The target is the B5 domain of the phenylalanine–tRNA ligase beta subunit from Escherichia coli O157:H7, part of the enzyme that attaches phenylalanine to its tRNA.

Target sequence: PKRATITLRRSKLDRLIGHHIADEQVTDILRRLGCEVTEGKDEWQAVAPSWRFDMEIEEDLVEEVARVYGYNNIPD

The binder is a nanobody (VHH) of 124 residues, which starts as: QVQLVETGGGLVQPGGSLRLSCTASGFTFSKSNMNWVRQAPGKGLEWLSGITGRRIRISYADSVKGRFTISRDNAKNTLYLQMNSLQPDDTAVYFCARLGKLLGPTPEEAFDYWGQGTQVTVSS

Predicted complex (target, then binder):
Amino acid sequence: PKRATITLRRSKLDRLIGHHIADEQVTDILRRLGCEVTEGKDEWQAVAPSWRFDMEIEEDLVEEVARVYGYNNIPD
Amino acid sequence: QVQLVETGGGLVQPGGSLRLSCTASGFTFSKSNMNWVRQAPGKGLEWLSGITGRRIRISYADSVKGRFTISRDNAKNTLYLQMNSLQPDDTAVYFCARLGKLLGPTPEEAFDYWGQGTQVTVSS
């Protein structure tokens, strides 16, 4: 199937996680998940590998960034 | 302990069909993203198809789309791959694999548990 380009906005990420993760950490996480990542101003464009077809929309990327960043690293 | 056991491989003539099964134990199968991957002689791993555990989504590699069908039976903890219209270049060891928490850009790094594999040979 076609590999979608997903835009992950800084504002959406911060709002949904409730915590600011440094830009370089977000980029590193997305690349470690296998995404081809283009950094932009206040956003990322990510193309997921084909076996990560569960990542189709922005919210899917938010979920994965939160998971990899670690539940223990997010303050109450 | 997590185990994945593939069965159903064998020798088949070109144009033939086979159905592979992968029986899972040691984890919550119904919530896991499951995949089929193959390795042809002397080649690297090729992801073929996946099926999610939550909000069912199914995806296929272009090389097998239209010929292969993935399915799951959560009551039997079993993943299936129906392979139709088999050709000699489908000859490979076929593995089932679970998408894990491992990081990495390759299937070897992204899938945390693999079965032992089952040989499929397509030859006249």

The target site combines loop residues (P1, R3, G34 and S50 through E56) with helical ones (R32, L33, D60, E63, R67 and V68). Numbering runs sequentially along each chain and follows no antibody scheme. Every structure and effect on binding here is a computed estimate, presumably reasonable but never measured.

## Candidate 1: L99K and P107I

Problem: The starting nanobody, our first working design, has no reliably predicted position on the target. What happens if its CDR3 loop receives L99K and P107I?

Solution: The pair is predicted to be neutral and is not kept. Adding a positive charge and replacing a rigid proline still leaves the binder's placement uncertain.

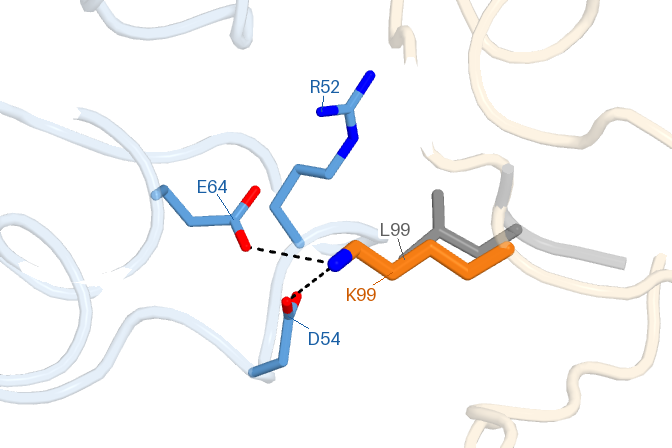
Binder edit L99K is shown with target R52, D54 and E64, with the old side chain gray, the new one orange and target residues blue. These views use one predicted model apiece and draw its polar contacts as dashes; the description keeps to bonds found in a majority of the models.

## Candidate 2: K101L and P105A

Problem: Also in CDR3, K101L removes a charge and P105A frees the backbone. How does this pair fare?

Solution: Predicted affinity is about unchanged, so the working design stays. Neither version docks convincingly, leaving no contacts to compare.

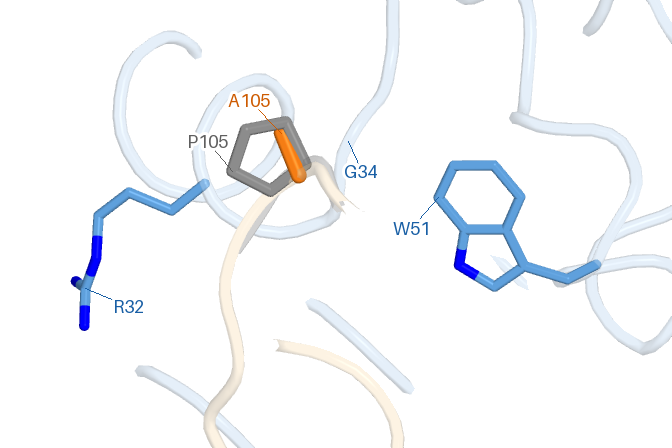
Binder edit P105A is shown with target R32, G34 and W51.

## Candidate 3: T52N and I58L

Problem: In CDR2, T52N trades a hydroxyl for an amide, and I58L moves a side-chain branch. What follows?

Solution: The candidate slightly underperforms in silico and is dropped. Without a dependable model of the complex, the cause is unclear.

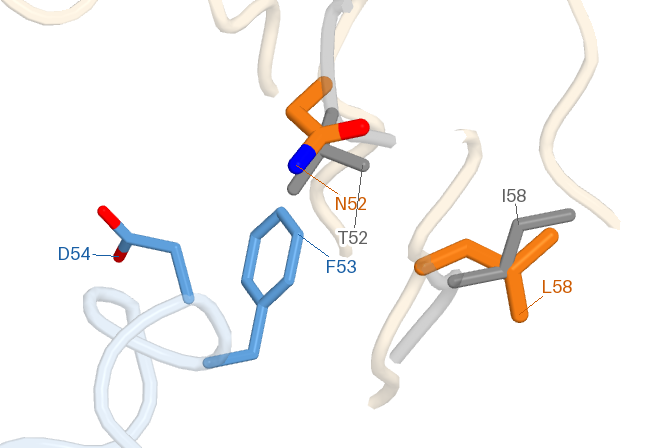
Binder edits T52N and I58L are shown with target F53 and D54.

## Candidate 4: L99E and K101D

Problem: What if L99E and K101D make CDR3 more acidic?

Solution: Predicted affinity decreases, and the edits are discarded. Repulsion from acidic target residues such as D54 is conceivable, but the binder's position is too uncertain to say.

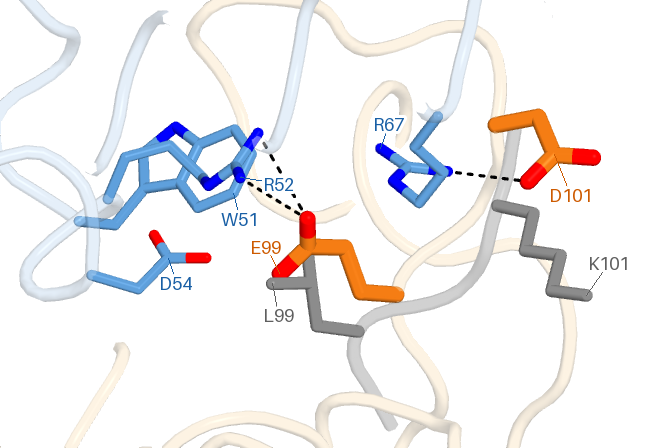
Binder edits L99E and K101D are shown with target W51, R52, D54 and R67.

## Candidate 5: L99K and L102G

Problem: L99K and L102G replace two CDR3 leucines with lysine and glycine. Which way does the prediction go?

Solution: Together they are predicted to boost binding, and this becomes the working design. The binder now takes a credible position, with its G102 backbone hydrogen bonding to target R67. Binder K99 rests against target R52, although its positive charge lies close to those of both R52 and R67.

Glycine may let the loop bend and bring its backbone to the target. L99K brings no gain alongside P107I in candidate 1, which hints that L102G matters, but neither of the present edits is tested alone.

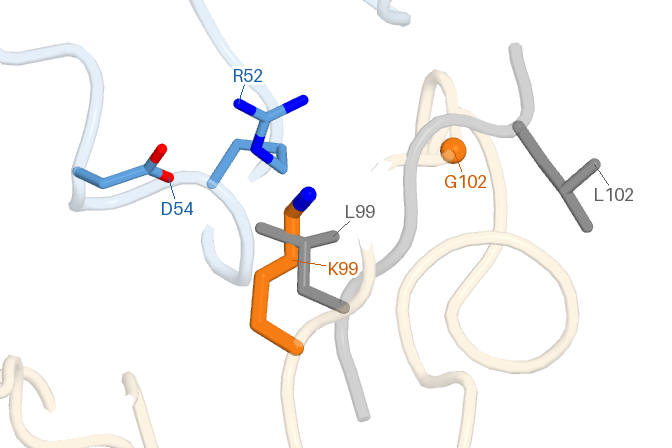
Binder edits L99K and L102G are shown with target R52 and D54.

## Candidate 6: R57H and T106S

Problem: What comes of combining R57H in CDR2 with T106S in CDR3?

Solution: The combination is predicted to be deleterious and is rejected. In the working design, binder R57 lies against target F53 and E56, hydrogen bonds to the D54 backbone and forms salt bridges with E56 and D60. Binder T106 only grazes target W51. After the edits, the binder can no longer be placed reliably.

Histidine is shorter than arginine and mostly uncharged, so it probably serves this acidic patch poorly, though T106S may contribute too.

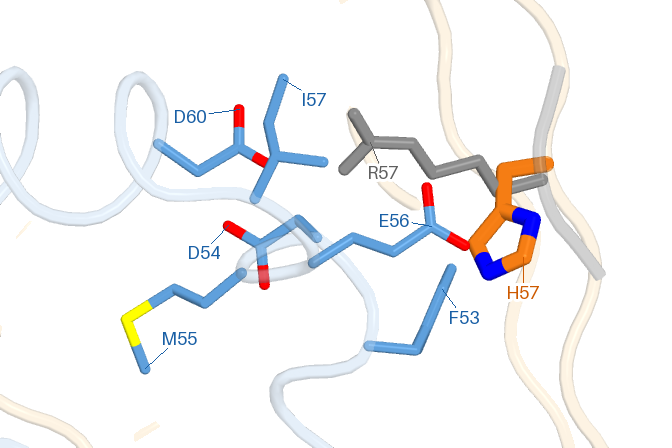
Binder edit R57H is shown with target residues including F53, D54, E56 and D60.

## Candidate 7: N33I and T52V

Problem: N33I in CDR1 and T52V in CDR2 make two polar positions hydrophobic. What is the effect?

Solution: Predicted affinity holds about level, and neither edit is kept. Binder position 33 trades a faint contact with target D54 for packing against F53, while V52 meets F53 as threonine does.

Elsewhere, binder W47 and A61 gain contact with target P1, and binder P105 with target R32, while binder K99 no longer sits near the like charge of target R67. However, binder R57 loses its salt bridge to target D60, and binder G102 its hydrogen bond to target R67. These gains and losses may cancel.

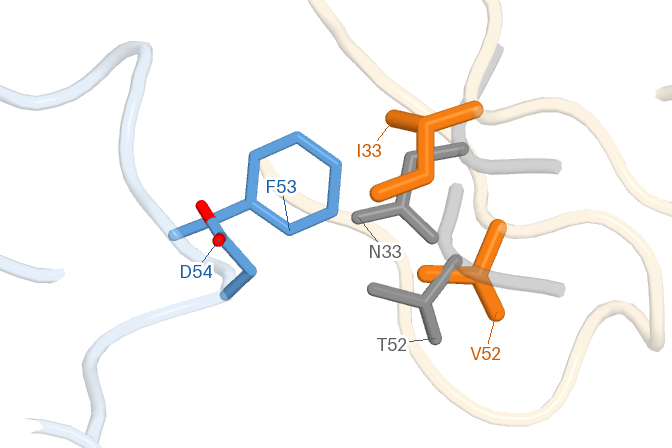
Binder edits T52V and N33I are shown with target F53 and D54.

## Candidate 8: P107I

Problem: How does the CDR3 edit P107I behave alone in the current working design?

Solution: Predicted affinity increases, and the edit is carried forward. Both proline and isoleucine sit against target W51, so the contacts alone do not explain the gain. Isoleucine may fit the indole ring better or relax the loop. Its neutral showing with L99K in candidate 1 suggests that it helps only once the binder is seated.

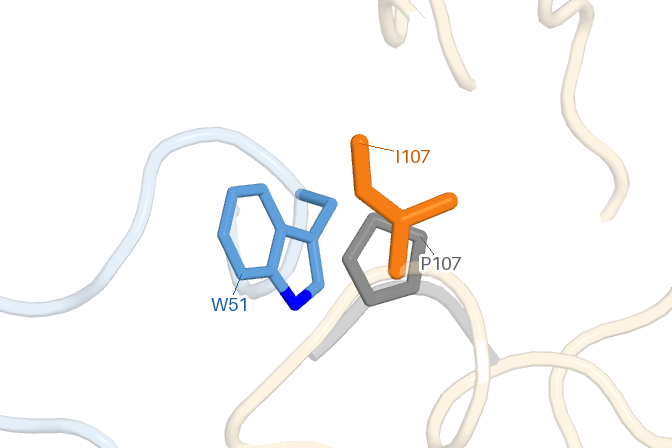
Binder edit P107I is shown with target W51.

## Candidate 9: I107V

Problem: I107V shortens that side chain by one carbon. Does it matter?

Solution: The edit is predicted to be neutral, and I107 stays. Valine still meets target W51, suggesting that either branched hydrophobic residue suffices. Elsewhere, binder R57 gains packing with target F53, while binder R55 loses its salt bridge to target D60.

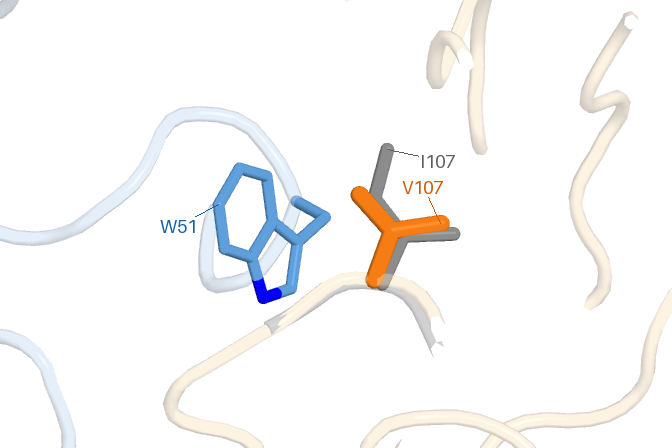
Binder edit I107V is shown with target W51.

## Candidate 10: G50V

Problem: What happens when G50V gives a CDR2 glycine a branched side chain?

Solution: Predicted affinity decreases sharply, so glycine is retained. Binder G50 just brushes target F53, and with valine no trustworthy placement remains. There may be no room for the side chain, or the backbone may need a shape that valine resists.

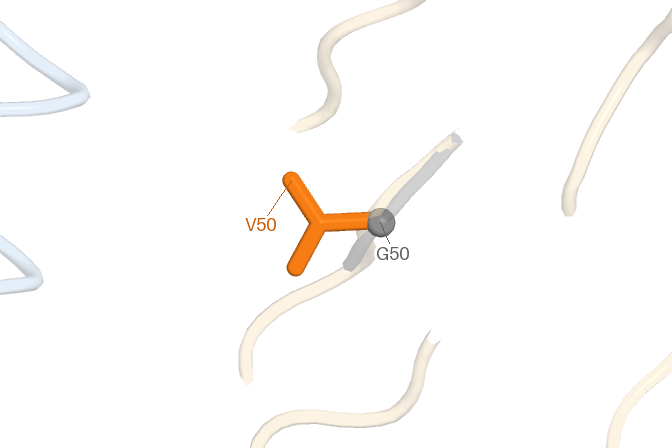
Binder edit G50V is shown with the old binder laid onto the new pose and no target residue near enough to draw.

## Candidate 11: T106N

Problem: T106N exchanges one small polar CDR3 residue for another. How does it compare?

Solution: It underperforms the working design in silico and is set aside. Either residue only skims target W51. Elsewhere, binder R57 and A110 gain packing with target F53 and W51, respectively, but the salt bridge from binder R55 to target D60 and the hydrogen bond from binder G102 to target R67 disappear. Threonine may therefore support the loop's shape, which would also fit the result of candidate 6.

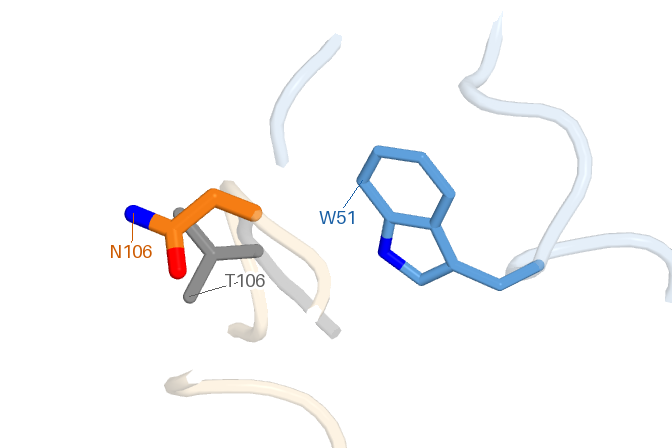
Binder edit T106N is shown with target W51.

## Candidate 12: T52M

Problem: T52M puts a long, flexible side chain in CDR2. What is the result?

Solution: The edit is predicted to be beneficial and joins the working design. Where threonine contacts target F53, methionine reaches both F53 and D54. Binder R57 also gains packing with F53 and a hydrogen bond to its backbone. Reach may be what counts, since the shorter asparagine and valine, each tried with another edit, bring no gain.

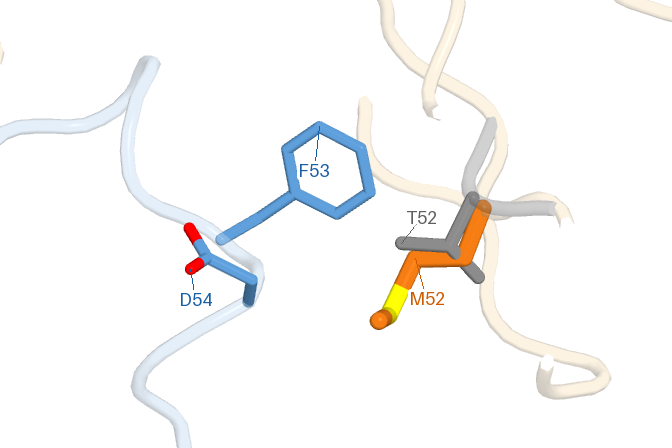
Binder edit T52M is shown with target F53 and D54.

## Candidate 13: P105Y

Problem: What does an aromatic ring in CDR3, introduced by P105Y, do?

Solution: The candidate roughly matches the working design in silico and is not adopted. Proline's light contacts with target R32, L33, G34 and W51 give way to tyrosine packing against G34, and binder S59 gains a hydrogen bond to target R3. The new contacts seem to offer no net advantage.

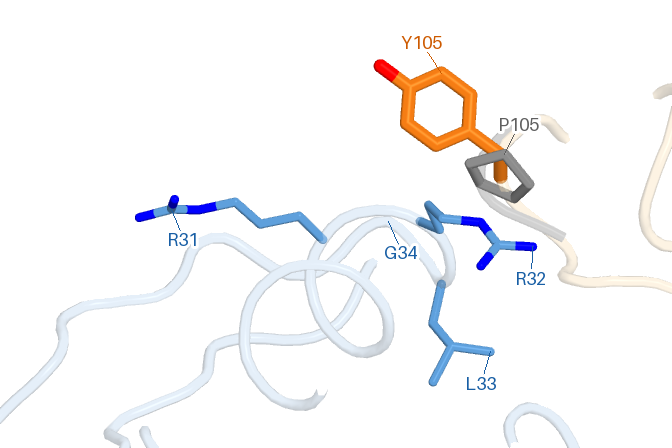
Binder edit P105Y is shown with target R31, R32, L33 and G34.

## Candidate 14: P105Q

Problem: And if P105Q places a polar amide there?

Solution: Predicted binding hardly changes, so proline remains. In place of proline's glancing contacts, glutamine lies against target G34 and hydrogen bonds to the target R31 backbone. This position appears to tolerate quite different side chains.

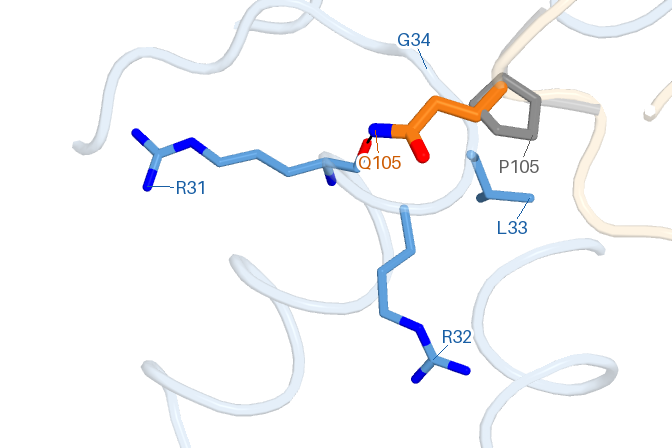
Binder edit P105Q is shown with target R31, R32, L33 and G34.

## What the predictions favor

The best design overall is candidate 12, carrying T52M, L99K, L102G and P107I: QVQLVETGGGLVQPGGSLRLSCTASGFTFSKSNMNWVRQAPGKGLEWLSGIMGRRIRISYADSVKGRFTISRDNAKNTLYLQMNSLQPDDTAVYFCARKGKGLGPTIEEAFDYWGQGTQVTVSS

It far outperforms the starting nanobody in silico, and its interface is modelled with moderate confidence.

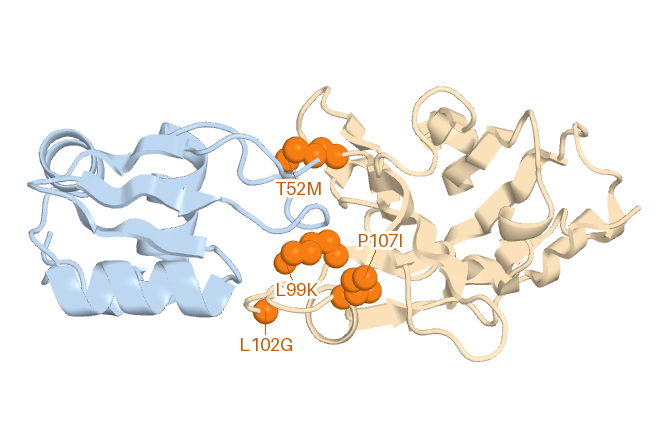
The whole final complex is shown with the target pale blue, the binder pale orange and the side chains that differ from the start as orange spheres.

The predictions favor a binder that covers the target's aromatic W51 and F53. A branched hydrophobic residue at binder position 107, isoleucine or valine, suits W51, while a long methionine at 52 spans F53 and D54. Binder framework residue W47 touches both rings, and binder S59 adds packing against F53.

The target's acidic patch appears to want arginine: binder R57 pairs with target E56 and D60, and binder R55 with D60. In CDR3, much of the recognition comes from the backbone. Binder K101 and G102 hydrogen bond through it to target R67, L103 to target R52, and G104 to target W51, while the L103 side chain nestles against target R32, L33 and V68. Lysine at 99 and glycine at 102 are favored as a pair, despite the target's nearby positive charges.

Binder position 105 is permissive. The predictions argue against valine in place of G50 above all, and also against asparagine at 106 and the pairing of R57H with T106S. In the starting design, they likewise disfavor making 99 and 101 acidic together.